User: The target is DNA polymerase III subunit beta from Clostridium botulinum, possibly just one domain: MKFIISRKDLLNRLNGISEAITNSSSEALLKDIVIVAGYNTLYLMGKYLDFKITLQTNCEVLEVGTILVESEIFKNIIEDIDDDYITVKSFDHNCINISSINSNLNIFTKNITTYL
The starting binder is an antibody Fv: VH: DVQLQESGPSLVKPSQTLSLTCSVTGDSITSGRRSWIRKFPGNRLEYMGFVRYGGNTKYNPSLKSRISITRDTSKNQYYLDLNSVTTEDTATYYCANRRTHYWGQGTLVTVSA VL: DIVLTQSPATLSVTPGNSVSLSCRASQSIYDLLHWYQQKSHESPRLLIKYAKTLESGIPSRFSGSGSGTDFTLSINSVETEDFGMYFCQQAMSSIYTFGGGTKLEIK

Co-folded model of the target and the binder:
């Protein structure tokens, strides 16, 4: 999986999922987000119990694929990057690189089978 | 170009509210998250919390409900209020831009009877 | 809470020699660690972001390494302007925590 996306667009969708989940009940907490890179589109999915939300945004997708990330960790990283565009690329088992002009870091992803 | 400057009283009595102002020049406070950090005697740093461009806040749980961070976008300023202070709140207080890691010069606040 | 333990607490060095400062996290924080320098009567200055990326304007004698729980700040050929406090900071949680600092002083 590899995509290039506006930081602002990505952060807007991450915040939208978090808000929708917390509005579904007073005890709702978004733990994980599934990110699916399709053709020129990124799909972001969150759930709490039976409540599910999917948001989408356009971006440049260089390689299709799916990842599962911890919501707070991923959102905090995207908020902290100073650049307008972010490249996300999977490598090895359950690893992603997050990079921009002034940032380059790696984090682990979760095994998608634990989500389903 | 980006400058942050703390201002407020240098002496506060126990049980009162500590109130500080961060004035920002060379950047809009709506462009990113704005933070307060303090350094205790003995060089321990504590991240106190932030306000986001949309107005949402998050605070260090160690401060419980004593802390409030607010802003005035028309003045390009943001503020710290720390209620019910004790002598343990004596520290140098910094405002900071969380993303770019610019820090103000710091202001020493002493809590003393 | 993510605890950062810095060692040594004080490091004495003759200018021109190289040093390494340690930061250890209580749990994995991936590459989400920043290094700061604070000289006397100054504000902290960012040196290294995301464990390894040198901040713009920082001399190349500074470098960072490590990932996960064990991180190192290295200063090759220490200069007199390098003496002061060094702090690590985790950036994994939205409420950051700092290490206790290492004082770098002249021998």
């Amino acid at each position: 999986m590899k995509f290039i996306i506006s930081r602002k667009d990505l952060l807007n969708r991450l915040n939208g999922i978090s808000e929708a989940i917390t509005n579904s009940s007073s005890e709702a907490l978004l733990k994980d987000i599934v990110i699916v890179a399709g053709y020129n589109t990124l799909y972001l999915m969150g759930k709490y119990l039976d409540f599910k939300i999917t948001l989408q945004t356009n971006c440049e997708v260089l390689e299709v694929g799916t990842i599962l990330v911890e919501s707070e960790i991923f959102k905090n990283i995207i908020e902290d990057i100073d650049d307008d565009y972010i490249t996300v690329k999977s490598f090895d088992h359950n690893c992603i690189n997050i990079s921009s002009i002034n940032s380059n870091l790696n984090i682990f992803t979760k095994n998608i089978t634990t989500y389903l | 170009d980006v400058q942050l400057q703390e201002s407020g009283p240098s002496l506060v009595k126990p049980s009162q509210t500590l109130s500080l102002t961060c004035s920002v020049t060379g950047d809009s406070i709506t462009s990113g998250r704005r933070s307060w950090i303090r350094k205790f005697p003995g060089n321990r740093l504590e991240y106190m919390g932030f306000v986001r461009y949309g107005g949402n806040t998050k605070y260090n749980p160690s401060l419980k409900s004593r802390i409030s961070i607010t802003r005035d976008t028309s003045k390009n300023q943001y503020y710290l209020d720390l209620n019910s202070v004790t002598t343990e709140d004596t520290a140098t207080y910094y405002c900071a831009n969380r993303r770019t890691h610019y820090w103000g010069q710091g202001t020493l606040v002493t809590v003393s009877a | 809470d993510i605890v950062l333990t810095q060692s040594p607490a004080t490091l004495s060095v003759t200018p021109g020699n190289s040093v390494s400062l340690s930061c250890r996290a209580s749990q994995s924080i991936y590459d989400l660690l920043h290094w700061y320098q604070q000289k006397s009567h100054e504000s902290p200055r960012l040196l290294i972001k995301y464990a390894k990326t040198l901040e713009s304007g920082i001399p190349s004698r500074f470098s960072g390494s490590g990932s996960g729980t064990d991180f190192t700040l290295s200063i090759n050929s220490v200069e007199t302007e390098d003496f002061g406090m060094y702090f690590c900071q985790q950036a994994m949680s939205s409420i950051y925590t700092f290490g206790g600092g290492t004082k770098l002083e002249i021998k």
How does it sit?

Reply: All structures and binding effects here are computed, not measured. Numbering runs sequentially along each chain.

Heavy Arg33, Arg52, Arg98 and Arg99 form salt bridges with an acidic target patch: Glu79 and Asp80 on a helix, and Asp82 in the following loop. Light Tyr30, Asp31, Leu32 and Tyr50 lie along the target strand from Ser103 to Phe108. Light Leu32 and Met92 also rest against the helix, at Ile77 and Ile73 respectively.

User: The first mutant combines heavy p.Arg52Tyr with light p.Asp31Arg and p.Ser93Arg. Arg52 pairs with target Glu79 but lies near Lys75, Asp31 contacts Leu105 and the Asn106 backbone, and Ser93 grazes Asn76. What happens to affinity?

Reply: Predicted affinity rises, making this the incumbent, the best design so far. Light Arg93 forms salt bridges with target Glu70 and Glu72, and light Arg31 hydrogen-bonds to the Asn104 backbone. Heavy Tyr52 makes only glancing contacts. The new charge pairs and relief of repulsion near Lys75 may both contribute.

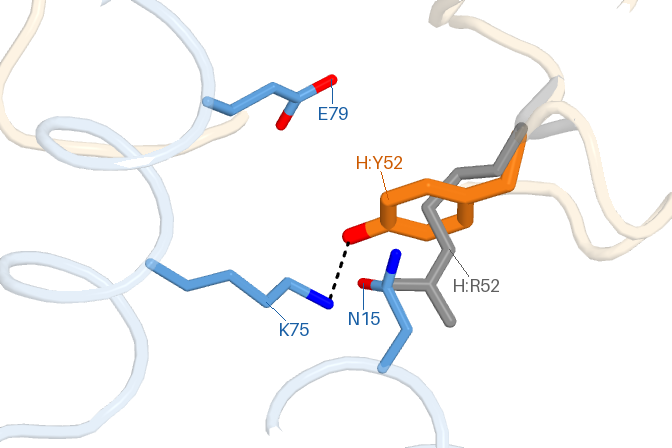
Heavy p.Arg52Tyr near target Asn15, Lys75 and Glu79, with the old binder laid onto the new pose, the old side chain gray, the new orange and target residues blue. Dashes in these pictures mark polar contacts in a single prediction; the description keeps to bonds found in a majority of the models.

User: With heavy p.Tyr52Arg and light p.Arg93Ser, replacing those glancing contacts and salt bridges, is binding more or less avid?

Reply: Far less avid, by prediction. Heavy Arg52 sits near target Lys75 without regaining Glu79, and light Ser93 only brushes Glu72 and Asn76. The earlier gain therefore seems to come from one or both of these positions.

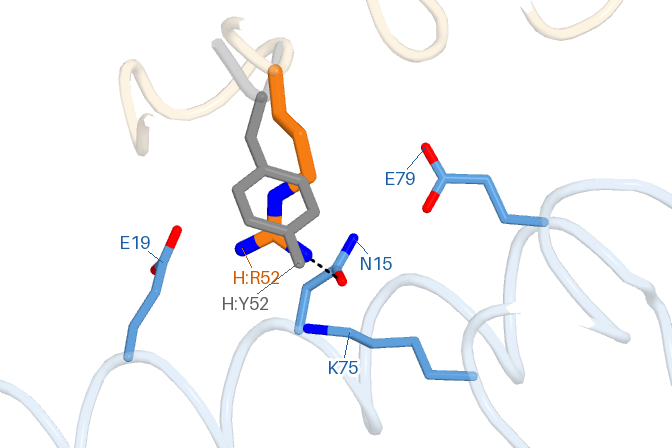
Heavy p.Tyr52Arg with target Asn15, Glu19, Lys75 and Glu79.

User: Would light p.Tyr30Gly, p.Thr53Tyr and p.Ser94Glu help or hurt? Tyr30 lies against target Ile107 and Phe108, Thr53 skims Asn102, and Ser94 hydrogen-bonds to Glu72.

Reply: They are predicted to hurt badly, and no reliable binding arrangement emerges. Glycine removes a packing surface and glutamate could repel target Glu72, but neither effect is isolated.

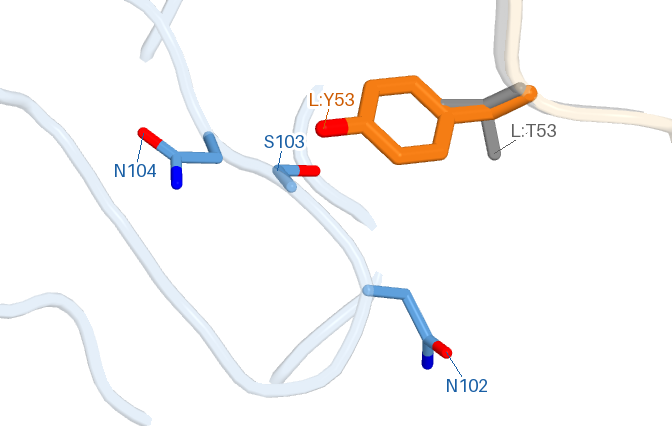
Light p.Thr53Tyr laid onto the earlier design's pose, with target Asn102, Ser103 and Asn104.

User: Report the expected outcome of light p.Tyr30Glu alone. Besides packing, that tyrosine hydrogen-bonds to the target's Phe108 backbone.

Reply: Binding is likely impaired relative to the incumbent. Light Glu30 keeps its Phe108 contacts but loses Ile107, and light Leu32 slips off Leu105. An aromatic ring probably covers this hydrophobic patch better than a carboxylate.

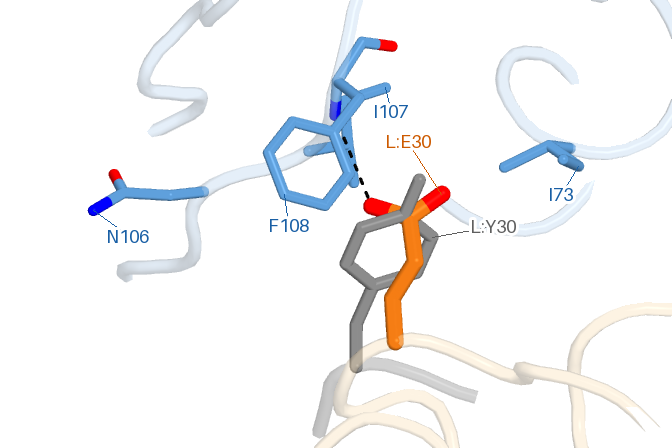
Light p.Tyr30Glu with target Ile73, Asn106, Ile107 and Phe108.

User: Is the binder worse after heavy p.Arg33Ile and p.Tyr53Met? Arg33 hydrogen-bonds to target Asn76 and pairs with Glu79, while Tyr53 hydrogen-bonds to Asn15.

Reply: Yes, it is predicted to bind worse. Heavy Ile33 merely leans on Glu79, and Met53 grazes Leu11 and Asn15. Trading polar interactions for hydrocarbon on this polar surface plausibly explains it, though the substitutions' shares are unknown.

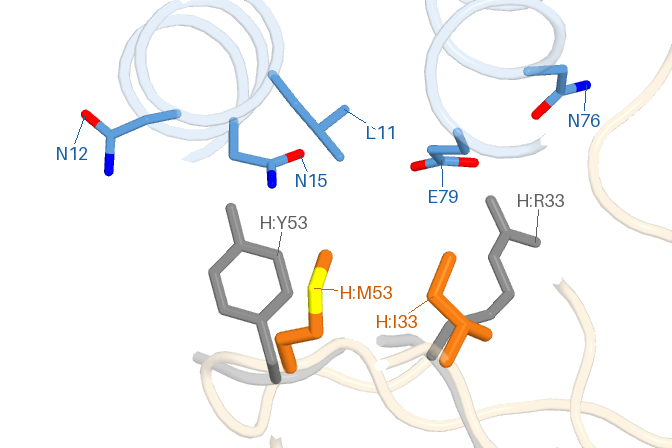
Heavy p.Arg33Ile and p.Tyr53Met with target Leu11, Asn12, Asn15, Asn76 and Glu79.

User: Light Arg31 hydrogen-bonds to the target's Asn104 backbone. Does p.Arg31Asp weaken binding?

Reply: No, it strengthens predicted binding, and this mutant becomes the incumbent. Light Asp31 again packs against Leu105 and bonds to the Asn106 backbone. Light Tyr50 regains Ser103, and light Lys49 trades a salt bridge with Asp82 for a bond to the Asn102 backbone. Aspartate apparently seats the light chain better along the strand, so the first mutant likely improved despite Arg31.

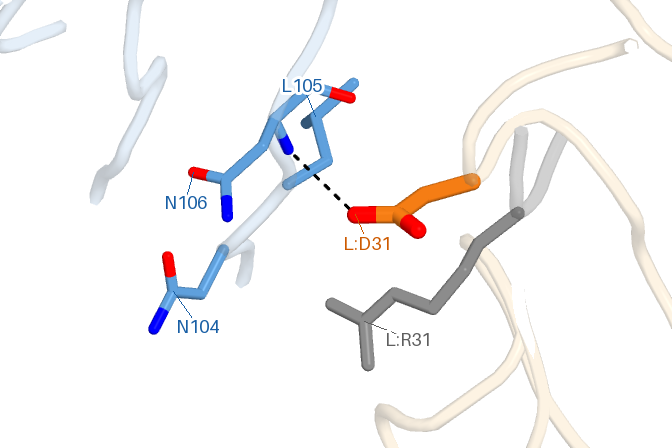
Light p.Arg31Asp with target Asn104, Leu105 and Asn106.

User: What do heavy p.Tyr53Ser and light p.Tyr96Leu do to affinity? Tyr53 bonds to target Asn15, and Tyr96 now has no stable target contact.

Reply: They raise it in the predictions, and both carry forward in the new incumbent. Heavy Ser53 only brushes Glu79, and light Leu96 has no stable contact either. Light Ser94 gains a hydrogen bond to Asn76, while heavy Lys58 loses a salt bridge with Glu72. These contacts do not clearly explain the gain.

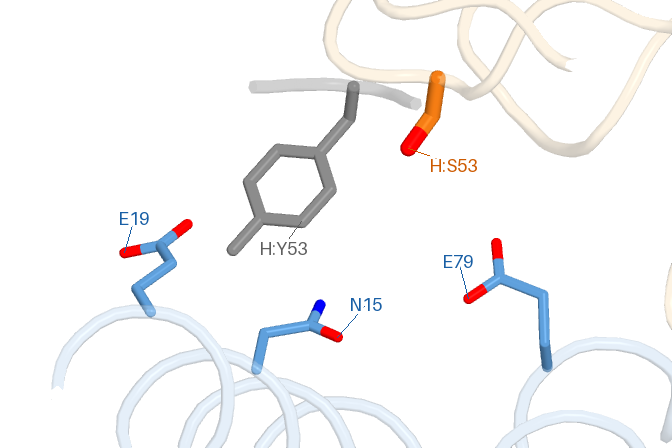
Heavy p.Tyr53Ser with target Asn15, Glu19 and Glu79.

User: Heavy Arg33 now hydrogen-bonds to target Asn76, lies against Glu79 and pairs with Asp80. Does p.Arg33Thr bind more or less avidly?

Reply: Less avidly, as modelled. Heavy Thr33 hydrogen-bonds to Glu79 but loses Asn76 and Asp80. Like isoleucine, it seems to lack the reach and charge needed to engage several helix residues at once.

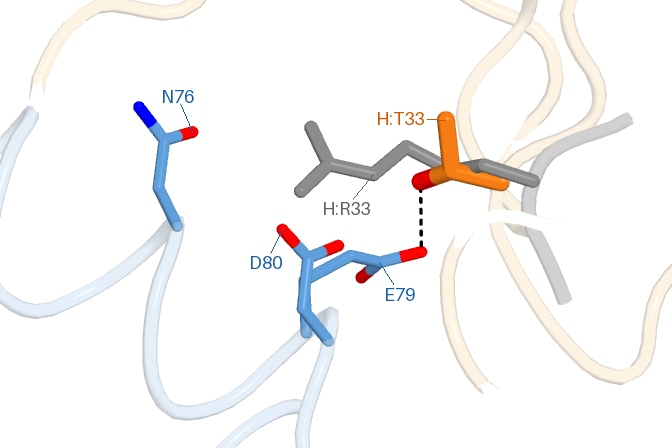
Heavy p.Arg33Thr with target Asn76, Glu79 and Asp80.

User: Would light p.Asp31Glu and p.Thr53Pro help or hurt? Asp31 holds target Leu105 and Asn106, and Thr53 grazes Asn104.

Reply: They are expected to hurt greatly. Light Glu31 keeps aspartate's contacts and Pro53 skims Asn102, but light Lys49 loses its hold on Asn102. Proline may distort the loop beside Lys49, although a cost from the longer glutamate cannot be excluded.

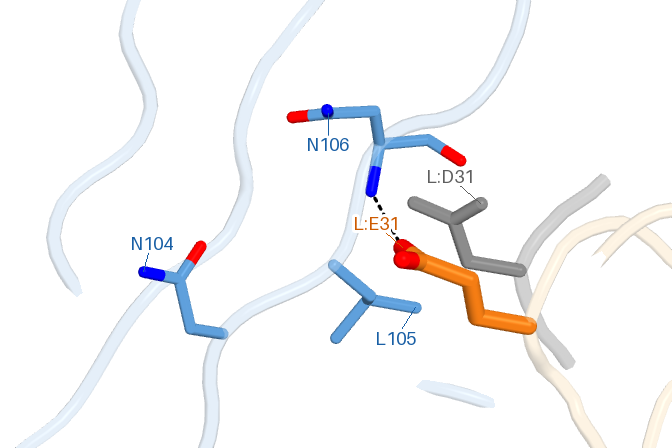
Light p.Asp31Glu with target Asn104, Leu105 and Asn106.

User: Report the expected outcome of light p.Leu32Lys, where leucine nestles against target Ile77 and Leu105.

Reply: Binding is likely severely impaired, and the mutant finds no dependable pose. Leucine bridges hydrophobic side chains from the helix and strand, where burying a charge is probably costly.

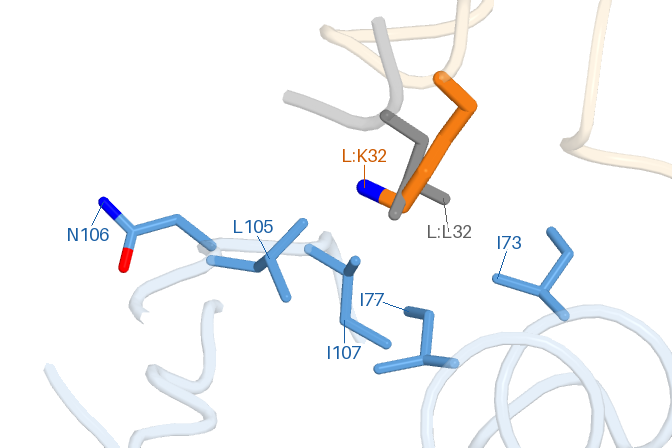
Light p.Leu32Lys with target Ile73, Ile77, Leu105, Asn106 and Ile107.

User: Light Met92 rests on target Ile73, and its backbone bonds to Asn76. Is the binder worse after p.Met92Gln?

Reply: Yes, predicted binding is worse. Light Gln92 keeps both interactions, so the contacts alone do not explain it. A polar amide may simply suit Ile73 less well than methionine does.

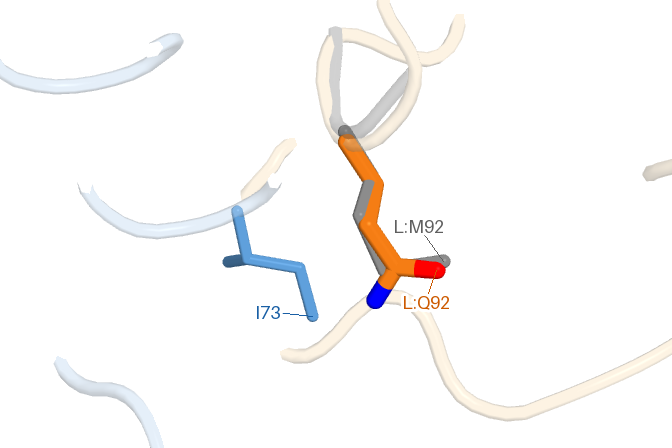
Light p.Met92Gln with target Ile73.

User: Do heavy p.Arg99Tyr and p.Thr100Tyr with light p.Tyr50Asn weaken binding? Arg99 pairs with target Asp82, bonds to the Ile81 backbone, and touches Asp80 and the like-charged Arg7. Thr100 brushes Asp82, and Tyr50 covers Ser103 and Leu105.

Reply: Yes, sharply, according to the predictions. Heavy Tyr99 retains only Asp80, which Tyr100 grazes, and light Asn50 retains only Leu105. Heavy Arg98 also loses its Asp80 salt bridge, and light Asp31 leaves the strand. Weakening both regions together probably outweighs a few new contacts elsewhere.

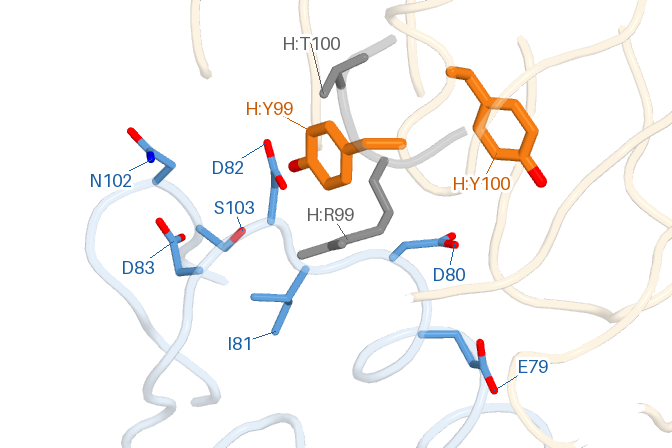
Heavy p.Arg99Tyr and p.Thr100Tyr with target Glu79 through Asp83, Asn102 and Ser103.

User: What do light p.Tyr30Lys and p.Ser94Leu do to affinity? Tyr30 covers target Ile107 and Phe108, while Ser94 hydrogen-bonds to Glu72 and Asn76.

Reply: They greatly reduce predicted affinity, leaving no trustworthy pose. Lysine brings charge to a hydrophobic patch, and leucine removes a hydroxyl from a polar one. Either could be responsible.

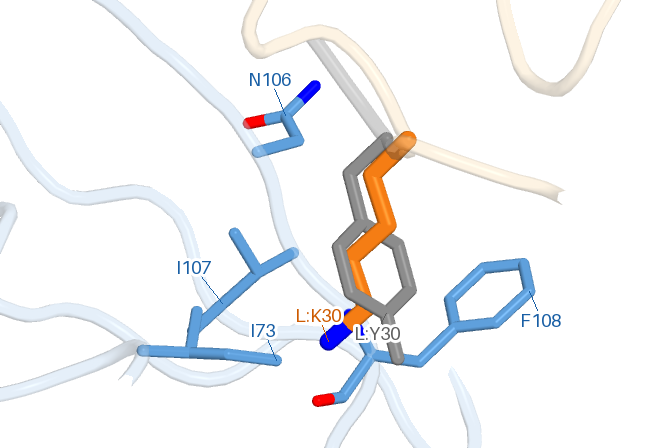
Light p.Tyr30Lys laid onto the earlier design's pose, with target Ile73, Asn106, Ile107 and Phe108.

User: Is binding more or less avid with light p.Tyr30Glu and p.Arg93Ser, replacing that same ring and the arginine paired with target Glu70 and Glu72?

Reply: Less avid, as computed. Light Glu30 touches both Ile107 and Phe108 this time and bonds to the latter's backbone. Light Ser93 only skims Asn76, though heavy Lys58 picks up Glu72. Losing Arg93's salt bridges may matter, but Glu30 was already unfavorable alone.

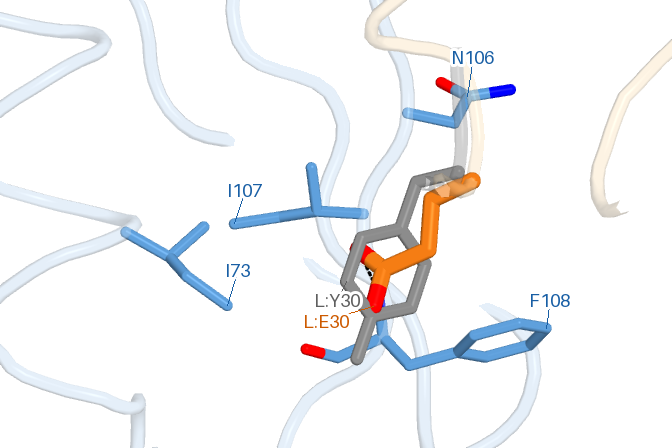
Light p.Tyr30Glu with target Ile73, Asn106, Ile107 and Phe108.

User: Would heavy p.Arg99Gln alone help or hurt? That arginine engages target Asp80, Ile81 and Asp82 but crowds Arg7.

Reply: It is predicted to hurt. Heavy Gln99 keeps only Asp80, and heavy Arg98 again loses its salt bridge. Positive charge here seems worth more than any repulsion from Arg7.

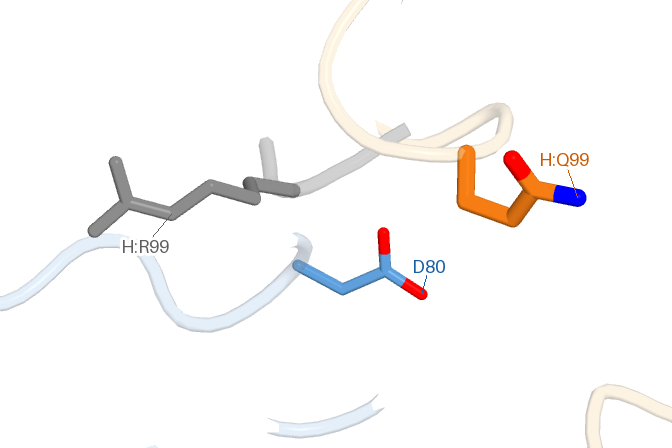
Heavy p.Arg99Gln with target Asp80, the old binder laid onto the new pose.

User: Which design is best overall?

Reply: The incumbent carrying heavy p.Arg52Tyr and p.Tyr53Ser with light p.Ser93Arg and p.Tyr96Leu. It is predicted to bind far better than the start, with a confidently modelled interface.

Its sequence is: VH: DVQLQESGPSLVKPSQTLSLTCSVTGDSITSGRRSWIRKFPGNRLEYMGFVYSGGNTKYNPSLKSRISITRDTSKNQYYLDLNSVTTEDTATYYCANRRTHYWGQGTLVTVSA VL: DIVLTQSPATLSVTPGNSVSLSCRASQSIYDLLHWYQQKSHESPRLLIKYAKTLESGIPSRFSGSGSGTDFTLSINSVETEDFGMYFCQQAMRSILTFGGGTKLEIK

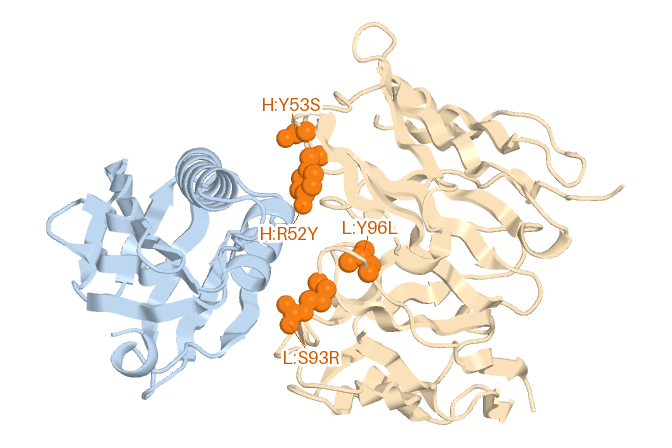
The whole final complex, with the target pale blue, the binder pale orange and side chains that differ from the start as orange spheres.

User: What does this target want from a binder?

Reply: The predictions favor long, positive side chains at its acidic patches. Heavy Arg33, Arg98 and Arg99 serve target Asp80 and Asp82, while light Arg93 serves Glu70 and Glu72, with light Ser94 adding hydrogen bonds alongside. Support for those two light positions, and for a neutral heavy residue 52 near target Lys75, comes only from combined substitutions.

On the hydrophobic surface, the predictions favor aromatic or nonpolar partners: light Tyr30 on target Ile107 and Phe108, Leu32 on Ile77 and Leu105, and Met92 on Ile73. At the strand's edge, they prefer aspartate to arginine at light 31.

They disfavor charge at light 30 or 32, a polar amide at light 92, and shorter, neutral replacements for heavy Arg33 or Arg99.